Q: The target is the bacterial peptide methionine sulfoxide reductase MsrB: MKKIDKPDEYWQEHLTDEQYHICRLRGTELPFSGTLLHHRESGNYLCTCCKTPLFSHQNKYDSGCGWPSFDAPLSADVIRYLPDDSHGMQRTEIRCAACDSHLGHVFEDGPAATTGERYCVNSVSLYFRGDSVS

The starting minibinder is: NLRKKLSAIRQFIEFLIVLYQYLHSALNKLKNGTEEEKKEAREKLEKYRKVFEEGYEKFKKEIQ

A model of the two together, with the target as the first chain:
Amino acid sequence: MKKIDKPDEYWQEHLTDEQYHICRLRGTELPFSGTLLHHRESGNYLCTCCKTPLFSHQNKYDSGCGWPSFDAPLSADVIRYLPDDSHGMQRTEIRCAACDSHLGHVFEDGPAATTGERYCVNSVSLYFRGDSVS
Amino acid sequence: NLRKKLSAIRQFIEFLIVLYQYLHSALNKLKNGTEEEKKEAREKLEKYRKVFEEGYEKFKKEIQ
């Protein structure tokens, strides 16, 4: 997979303030506020920053946590996993593997019937591309 | 079952941690902001109250 290595000034100029805060400064969007939280259309969820495809609608489910949730990415190769011990918690941060955009966290309390994993992702970090608009 | 209830509790704690960050930011603006920023902070606090209620209602249903 190709890496996208841009200086921070590029992202400041090309992202909204909210996108920059969440994607580049590791912010988290307000729970239950994201535009993709209840989104159910057929298609893929791409990285807001670099447009790398990250998740499919087929893996999206309602976890009740207040953020878009997926039980798997399109491929493990598109996600970078990092330990995160902030706020006295042991979590795994997930980032876009191509451009290092912050996406959210992955947990092991997902649906047992599928993967058992919950990729908890900010709507702001994702751009939806429907199957009919390719 | 007990595993679902424990998962719901953990998710609610994570929800509260994030919501607290937003509350803290808005309260700081209410104390230290311009009049325009204070007005915006009051509107945000009302929004955050509604978010808390939604998250709490979902949590209560999951631990019933």
């Amino acid at each position: 997979m190709k890496k996208i290595d841009k200086p921070d000034e590029y992202w400041q100029e090309h992202l909204t303030d909210e996108q920059y805060h969440i994607c580049r400064l590791r912010g988290t969007e307000l729970p239950f506020s994201g535009t993709l939280l209840h989104h159910r259309e057929s298609g893929n969820y791409l990285c807001t920053c670099c447009k790398t495809p990250l998740f499919s609608h087929q893996n999206k489910y309602d976890s009740g946590c207040g953020w878009p949730s997926f039980d798997a990415p399109l491929s493990a190769d598109v996600i970078r996993y990092l330990p995160d011990d902030s706020h006295g918690m042991q979590r795994t941060e997930i980032r876009c593997a191509a451009c290092d955009s912050h996406l959210g966290h992955v947990f092991e309390d997902g649906p047992a019937a599928t993967t058992g994993e919950r990729y908890c992702v900010n709507s702001v970090s994702l751009y939806f591309r429907g199957d009919s608009v390719s | 079952n007990l595993r679902k209830k424990l998962s719901a509790i953990r998710q609610f704690i994570e929800f509260l941690i994030v919501l607290y960050q937003y509350l803290h930011s808005a309260l700081n603006k209410l104390k230290n902001g311009t009049e325009e920023e204070k007005k915006e902070a009051r509107e945000k606090l009302e929004k955050y109250r509604k978010v808390f209620e939604e998250g709490y209602e979902k949590f209560k249903k999951e631990i019933q």

A: All structures and outcomes here are computed predictions, with no experimental test behind them.

Q: Binder Q11, in helix 1, rests against target R118. How does predicted binding shift with Q11R?

A: It shifts upward, making this design the current lead. R11 still lies against R118, so the contacts don't explain the gain, though arginine may suit the target's nearby acidic D109.

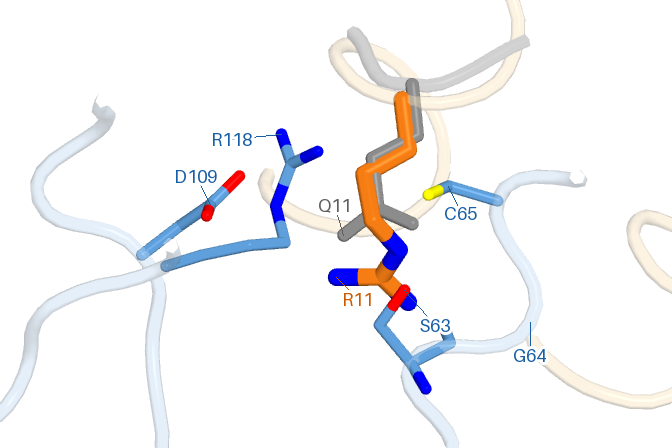
Q11R, with the old side chain gray, the new one orange and target residues, including D109 and R118, blue. Throughout, dashed lines are the polar contacts of just the one model drawn; the discussion ignores those that don't recur across predictions.

Q: Binder F15 sits against target P31 and F32. True or false: F15M weakens predicted binding.

A: False; it is about the same, and the lead is unchanged. Methionine touches both residues, apparently an adequate hydrophobic substitute here.

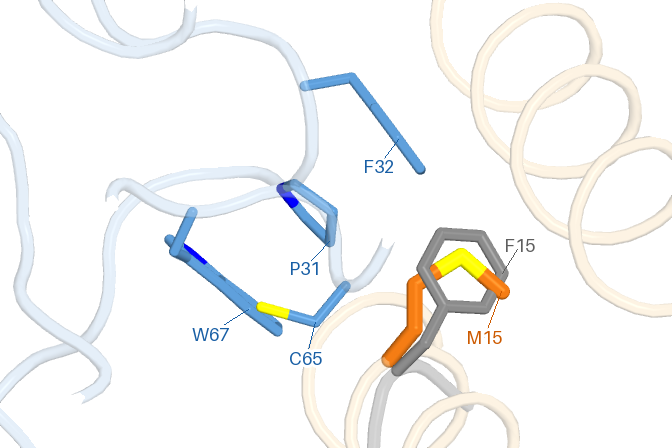
F15M beside target P31, F32, C65 and W67.

Q: Binder S7 only grazes target D109 in the current lead. Is S7T expected to enhance or reduce affinity?

A: Neither, so serine stays. Threonine settles against D109 and binder R11 gains a hydrogen bond to that residue's backbone, without evident benefit.

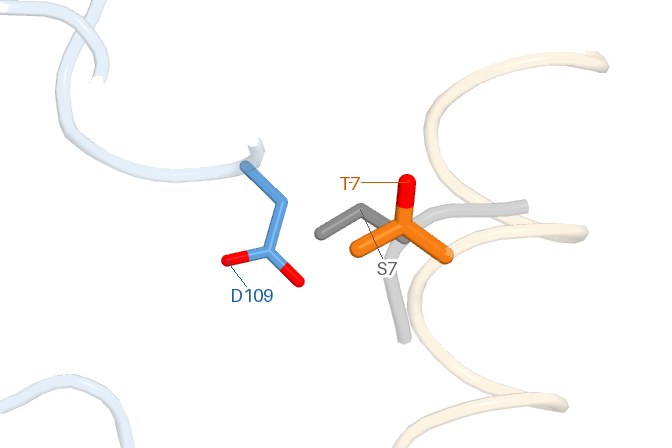
S7T beside target D109.

Q: Binder E54, in helix 2, contacts target F32. Does E54Y improve on the current lead?

A: Yes, predicted binding improves, and E54Y is carried forward. Tyrosine also meets F32, plausibly as a better partner for its aromatic ring, although binder V51 loses contact with target P31.

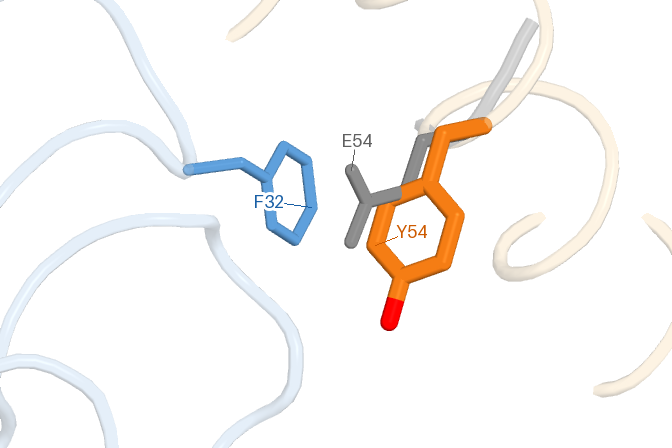
E54Y beside target F32.

Q: Binder E14 touches target F107 and forms a salt bridge with R118. Binder F15 meets target P31 and F32, and binder Q21 hydrogen-bonds to target H87. Would E14K, F15V and Q21M together be worth keeping?

A: No, modelled binding declines sharply. K14 meets target W67 but sits near the target's positive R91. V15 touches P31, F32 and W67, while M21 loses the hydrogen bond. Repulsion and the missing bond may both hurt, but the effects aren't separated.

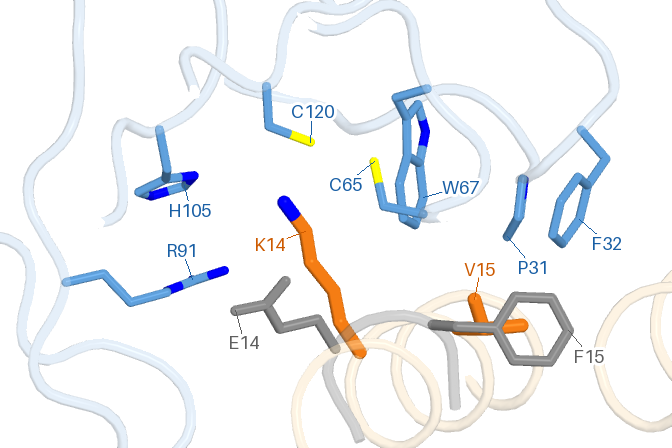
E14K and F15V among target residues including P31, F32, W67 and R91.

Q: Binder R10 has only marginal contact with target D109. How does predicted binding shift with R10Q?

A: It hardly shifts, so arginine stays. Glutamine just brushes target F107, suggesting this position contributes little in the current lead.

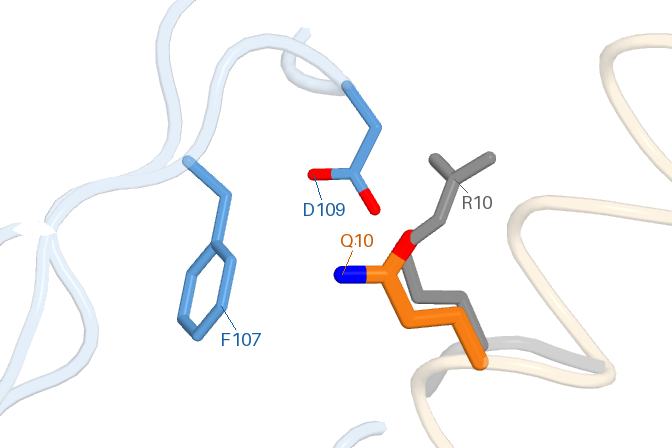
R10Q near target F107 and D109.

Q: Binder G55, in helix 2, scarcely reaches target F32. True or false: G55F binds less well than the current lead.

A: True, it is predicted to bind far less well. Phenylalanine contacts target F32 and C65, but a bulky ring replacing glycine may crowd the interface.

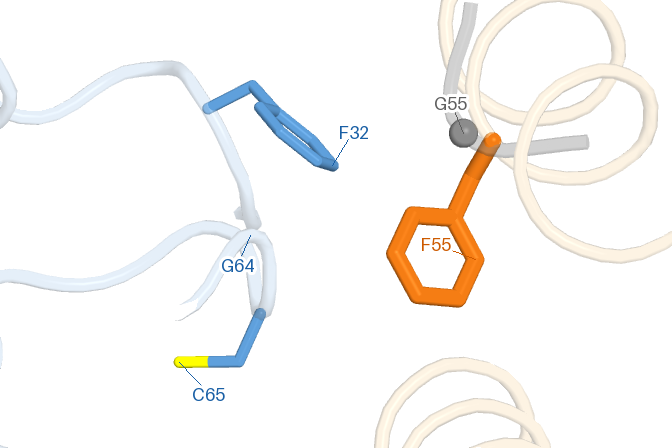
G55F beside target F32, G64 and C65.

Q: Binder K47, also in helix 2, leans on target L30. Is K47E expected to enhance or reduce affinity?

A: Neither, and the lead stands. Glutamate largely loses that contact, which suggests neither the contact nor the positive charge is essential.

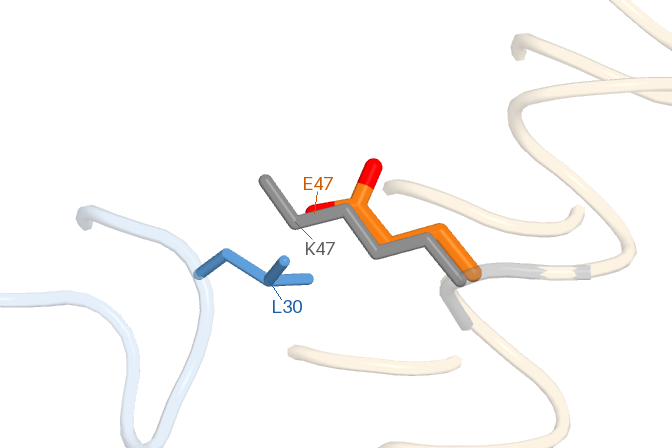
K47E beside target L30.

Q: Binder S7 now touches target D109 and hydrogen-bonds to it. Does S7A improve binding?

A: No, predicted binding is on a par, so serine remains. Alanine loses the bond and most of the contact. The bond may be worth little because water can satisfy the same groups.

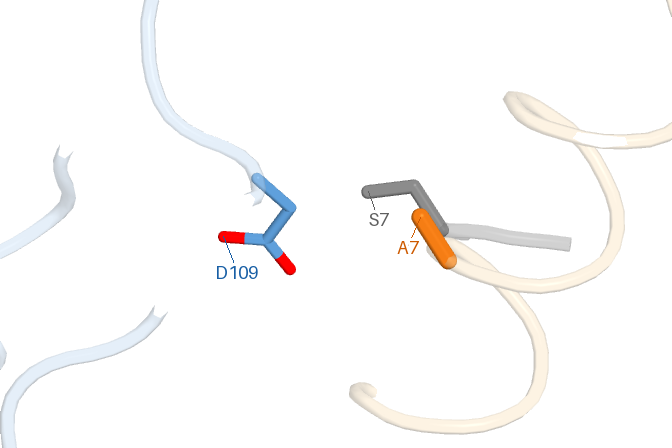
S7A beside target D109.

Q: Binder R10 grazes target D109, and binder E14 meets target F107 and R118. Binder Y22 lies against target E29 and L30, hydrogen-bonding to the backbone of T28 and L30. Would R10L, E14R and Y22D be worth adopting together?

A: No, predicted binding falls steeply, and no reliable bound arrangement emerges. R14 might repel R118, and aspartate probably cannot reproduce tyrosine's reach, but no single mutation can be blamed.

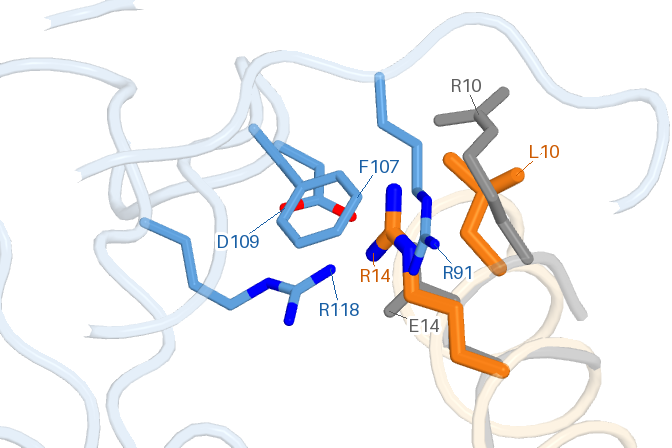
E14R and R10L overlaid on the earlier design's pose, near target R91, F107, D109 and R118.

Q: Binder E14 still meets target F107 and R118, binder Y54 touches target F32, and binder K58 touches target F32 and G64. How does predicted binding shift with E14I, Y54E and K58Q?

A: It shifts upward, and this becomes the current lead, with position 54 back to glutamate. I14 gives up the salt bridge and nestles against target M89 and F107. E54 keeps F32, while Q58 keeps only G64. Binder V51 regains target P31, whereas binder S7 loses its bond to target D109 and binder R11 loses target S63 and C65. Isoleucine plausibly suits its hydrophobic neighbours, but the gain belongs to the combination.

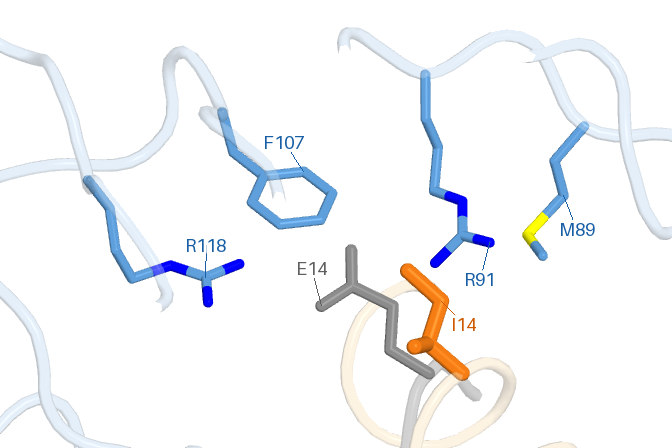
E14I among target M89, R91, F107 and R118.

Q: Binder R10 now touches target F107 and hydrogen-bonds to the backbone of Q90. Binder F15 covers target P31 and F32, while binder N28 makes no lasting target contact. True or false: combining R10Q, F15M and N28D weakens predicted binding.

A: True, so the lead holds. Q10 loses the backbone bond and only skims F107, and M15 keeps P31 but not F32. Either loss could matter, and renewed contacts from binder S7 and R11 apparently don't compensate.

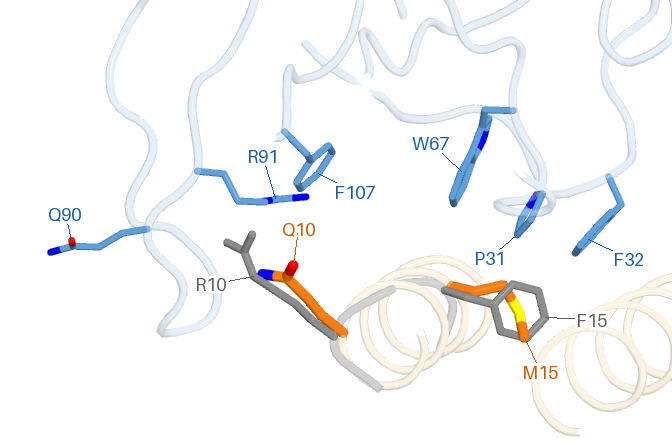
F15M and R10Q near target residues including P31, F32, Q90 and F107.

Q: Binder L23, in helix 1, has no consistent contact with the target. Is L23I expected to enhance or reduce affinity?

A: Neither, so leucine stays. Isoleucine also remains off the interface, probably making this conservative swap harmless.

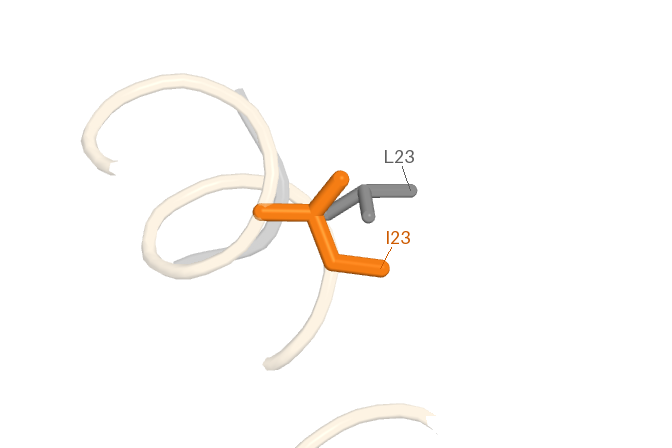
L23I, with no target residue close enough to be drawn.

Q: With binder F15 still against target P31 and F32, does F15M alone improve on the current lead?

A: No, predicted binding declines. Methionine holds only P31, although binder S7, V18 and Q21 gain contacts. When this mutation is neutral in the earlier design, methionine reaches F32 as well, so tolerance seems to depend on the surrounding sequence preserving that contact.

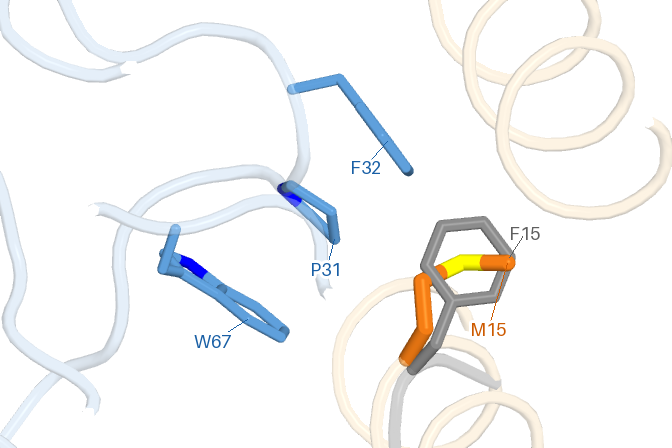
F15M beside target P31, F32 and W67.

Q: Binder R11 now forms a salt bridge with target D109 and lies against target R118 despite their like charges. Would R11E be worth keeping?

A: No, computed binding declines greatly, and the binder cannot be placed with confidence. Glutamate might seem a natural partner for R118, but losing the bridge and facing negative D109 may matter more.

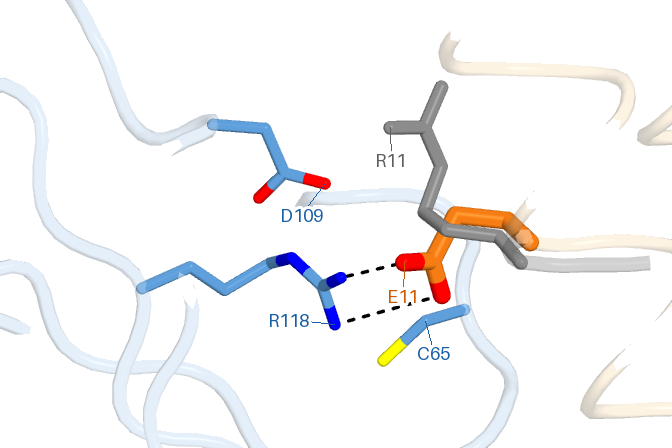
R11E near target C65, D109 and R118.

Q: Binder K47 and Y48 both touch target L30, and binder G55 grazes target F32. How does predicted binding shift with K47V, Y48F and G55M?

A: It shifts far downward, leaving no trustworthy pose to read contacts from. Bulk at position 55 is a suspect, given G55F, but the other mutations may contribute.

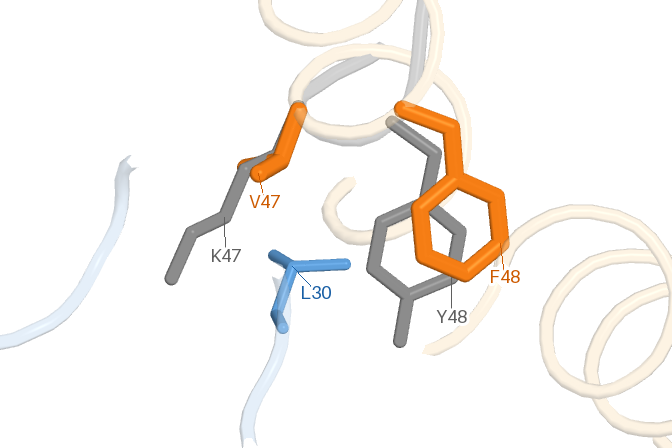
Y48F and K47V overlaid on the earlier design's pose, beside target L30.

Q: Binder R11 still pairs with target D109 and rests on R118. True or false: R11L binds less well than the current lead.

A: True, predicted binding is much weaker, and the binder's placement is uncertain. Leucine adds no negative charge, so repulsion alone is unlikely to explain this position. A long polar side chain that donates hydrogen bonds seems preferred, which fits glutamine being workable earlier and arginine better.

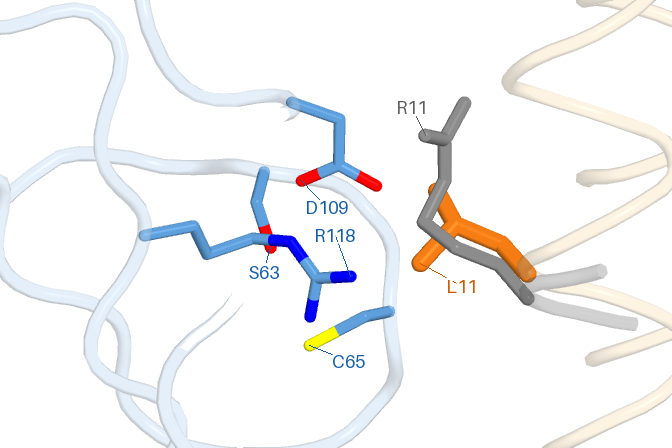
R11L near target S63, C65, D109 and R118.

Q: Which design is best overall?

A: The one carrying Q11R, E14I and K58Q, which is predicted to bind far better than the start and has a confidently modelled interface: NLRKKLSAIRRFIIFLIVLYQYLHSALNKLKNGTEEEKKEAREKLEKYRKVFEEGYEQFKKEIQ

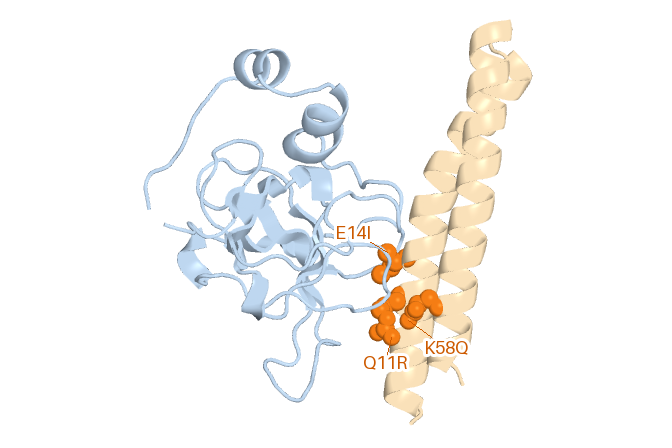
The final complex, with the target pale blue, the binder pale orange and the side chains from Q11R, E14I and K58Q as orange spheres.

Q: What does this target want from a binder?

A: In binder helix 1, the predictions favor arginine at 11, beside target D109, and phenylalanine at 15, across target P31 and F32. Hydrophobic isoleucine at 14 appears to suit target M89 and F107, though it is never assessed alone. Binder I17 covers target H87 and M89, binder V18 meets target T28 and W67, and binder Y22 bonds to the target backbone, but their individual importance is untested.

In helix 2, binder K47, Y48 and V51 gather around target L30, while binder Q58 meets target G64. Glutamate and tyrosine at 54 both reach target F32, with tyrosine favored in the only direct comparison. Binder positions 7, 23 and 47 tolerate the single mutations tried.

The predictions disfavor glutamate or leucine at binder position 11, bulk in place of G55 and, in the final sequence, methionine at 15. Positive charge at 14 also looks risky, though that evidence comes only from combined mutations.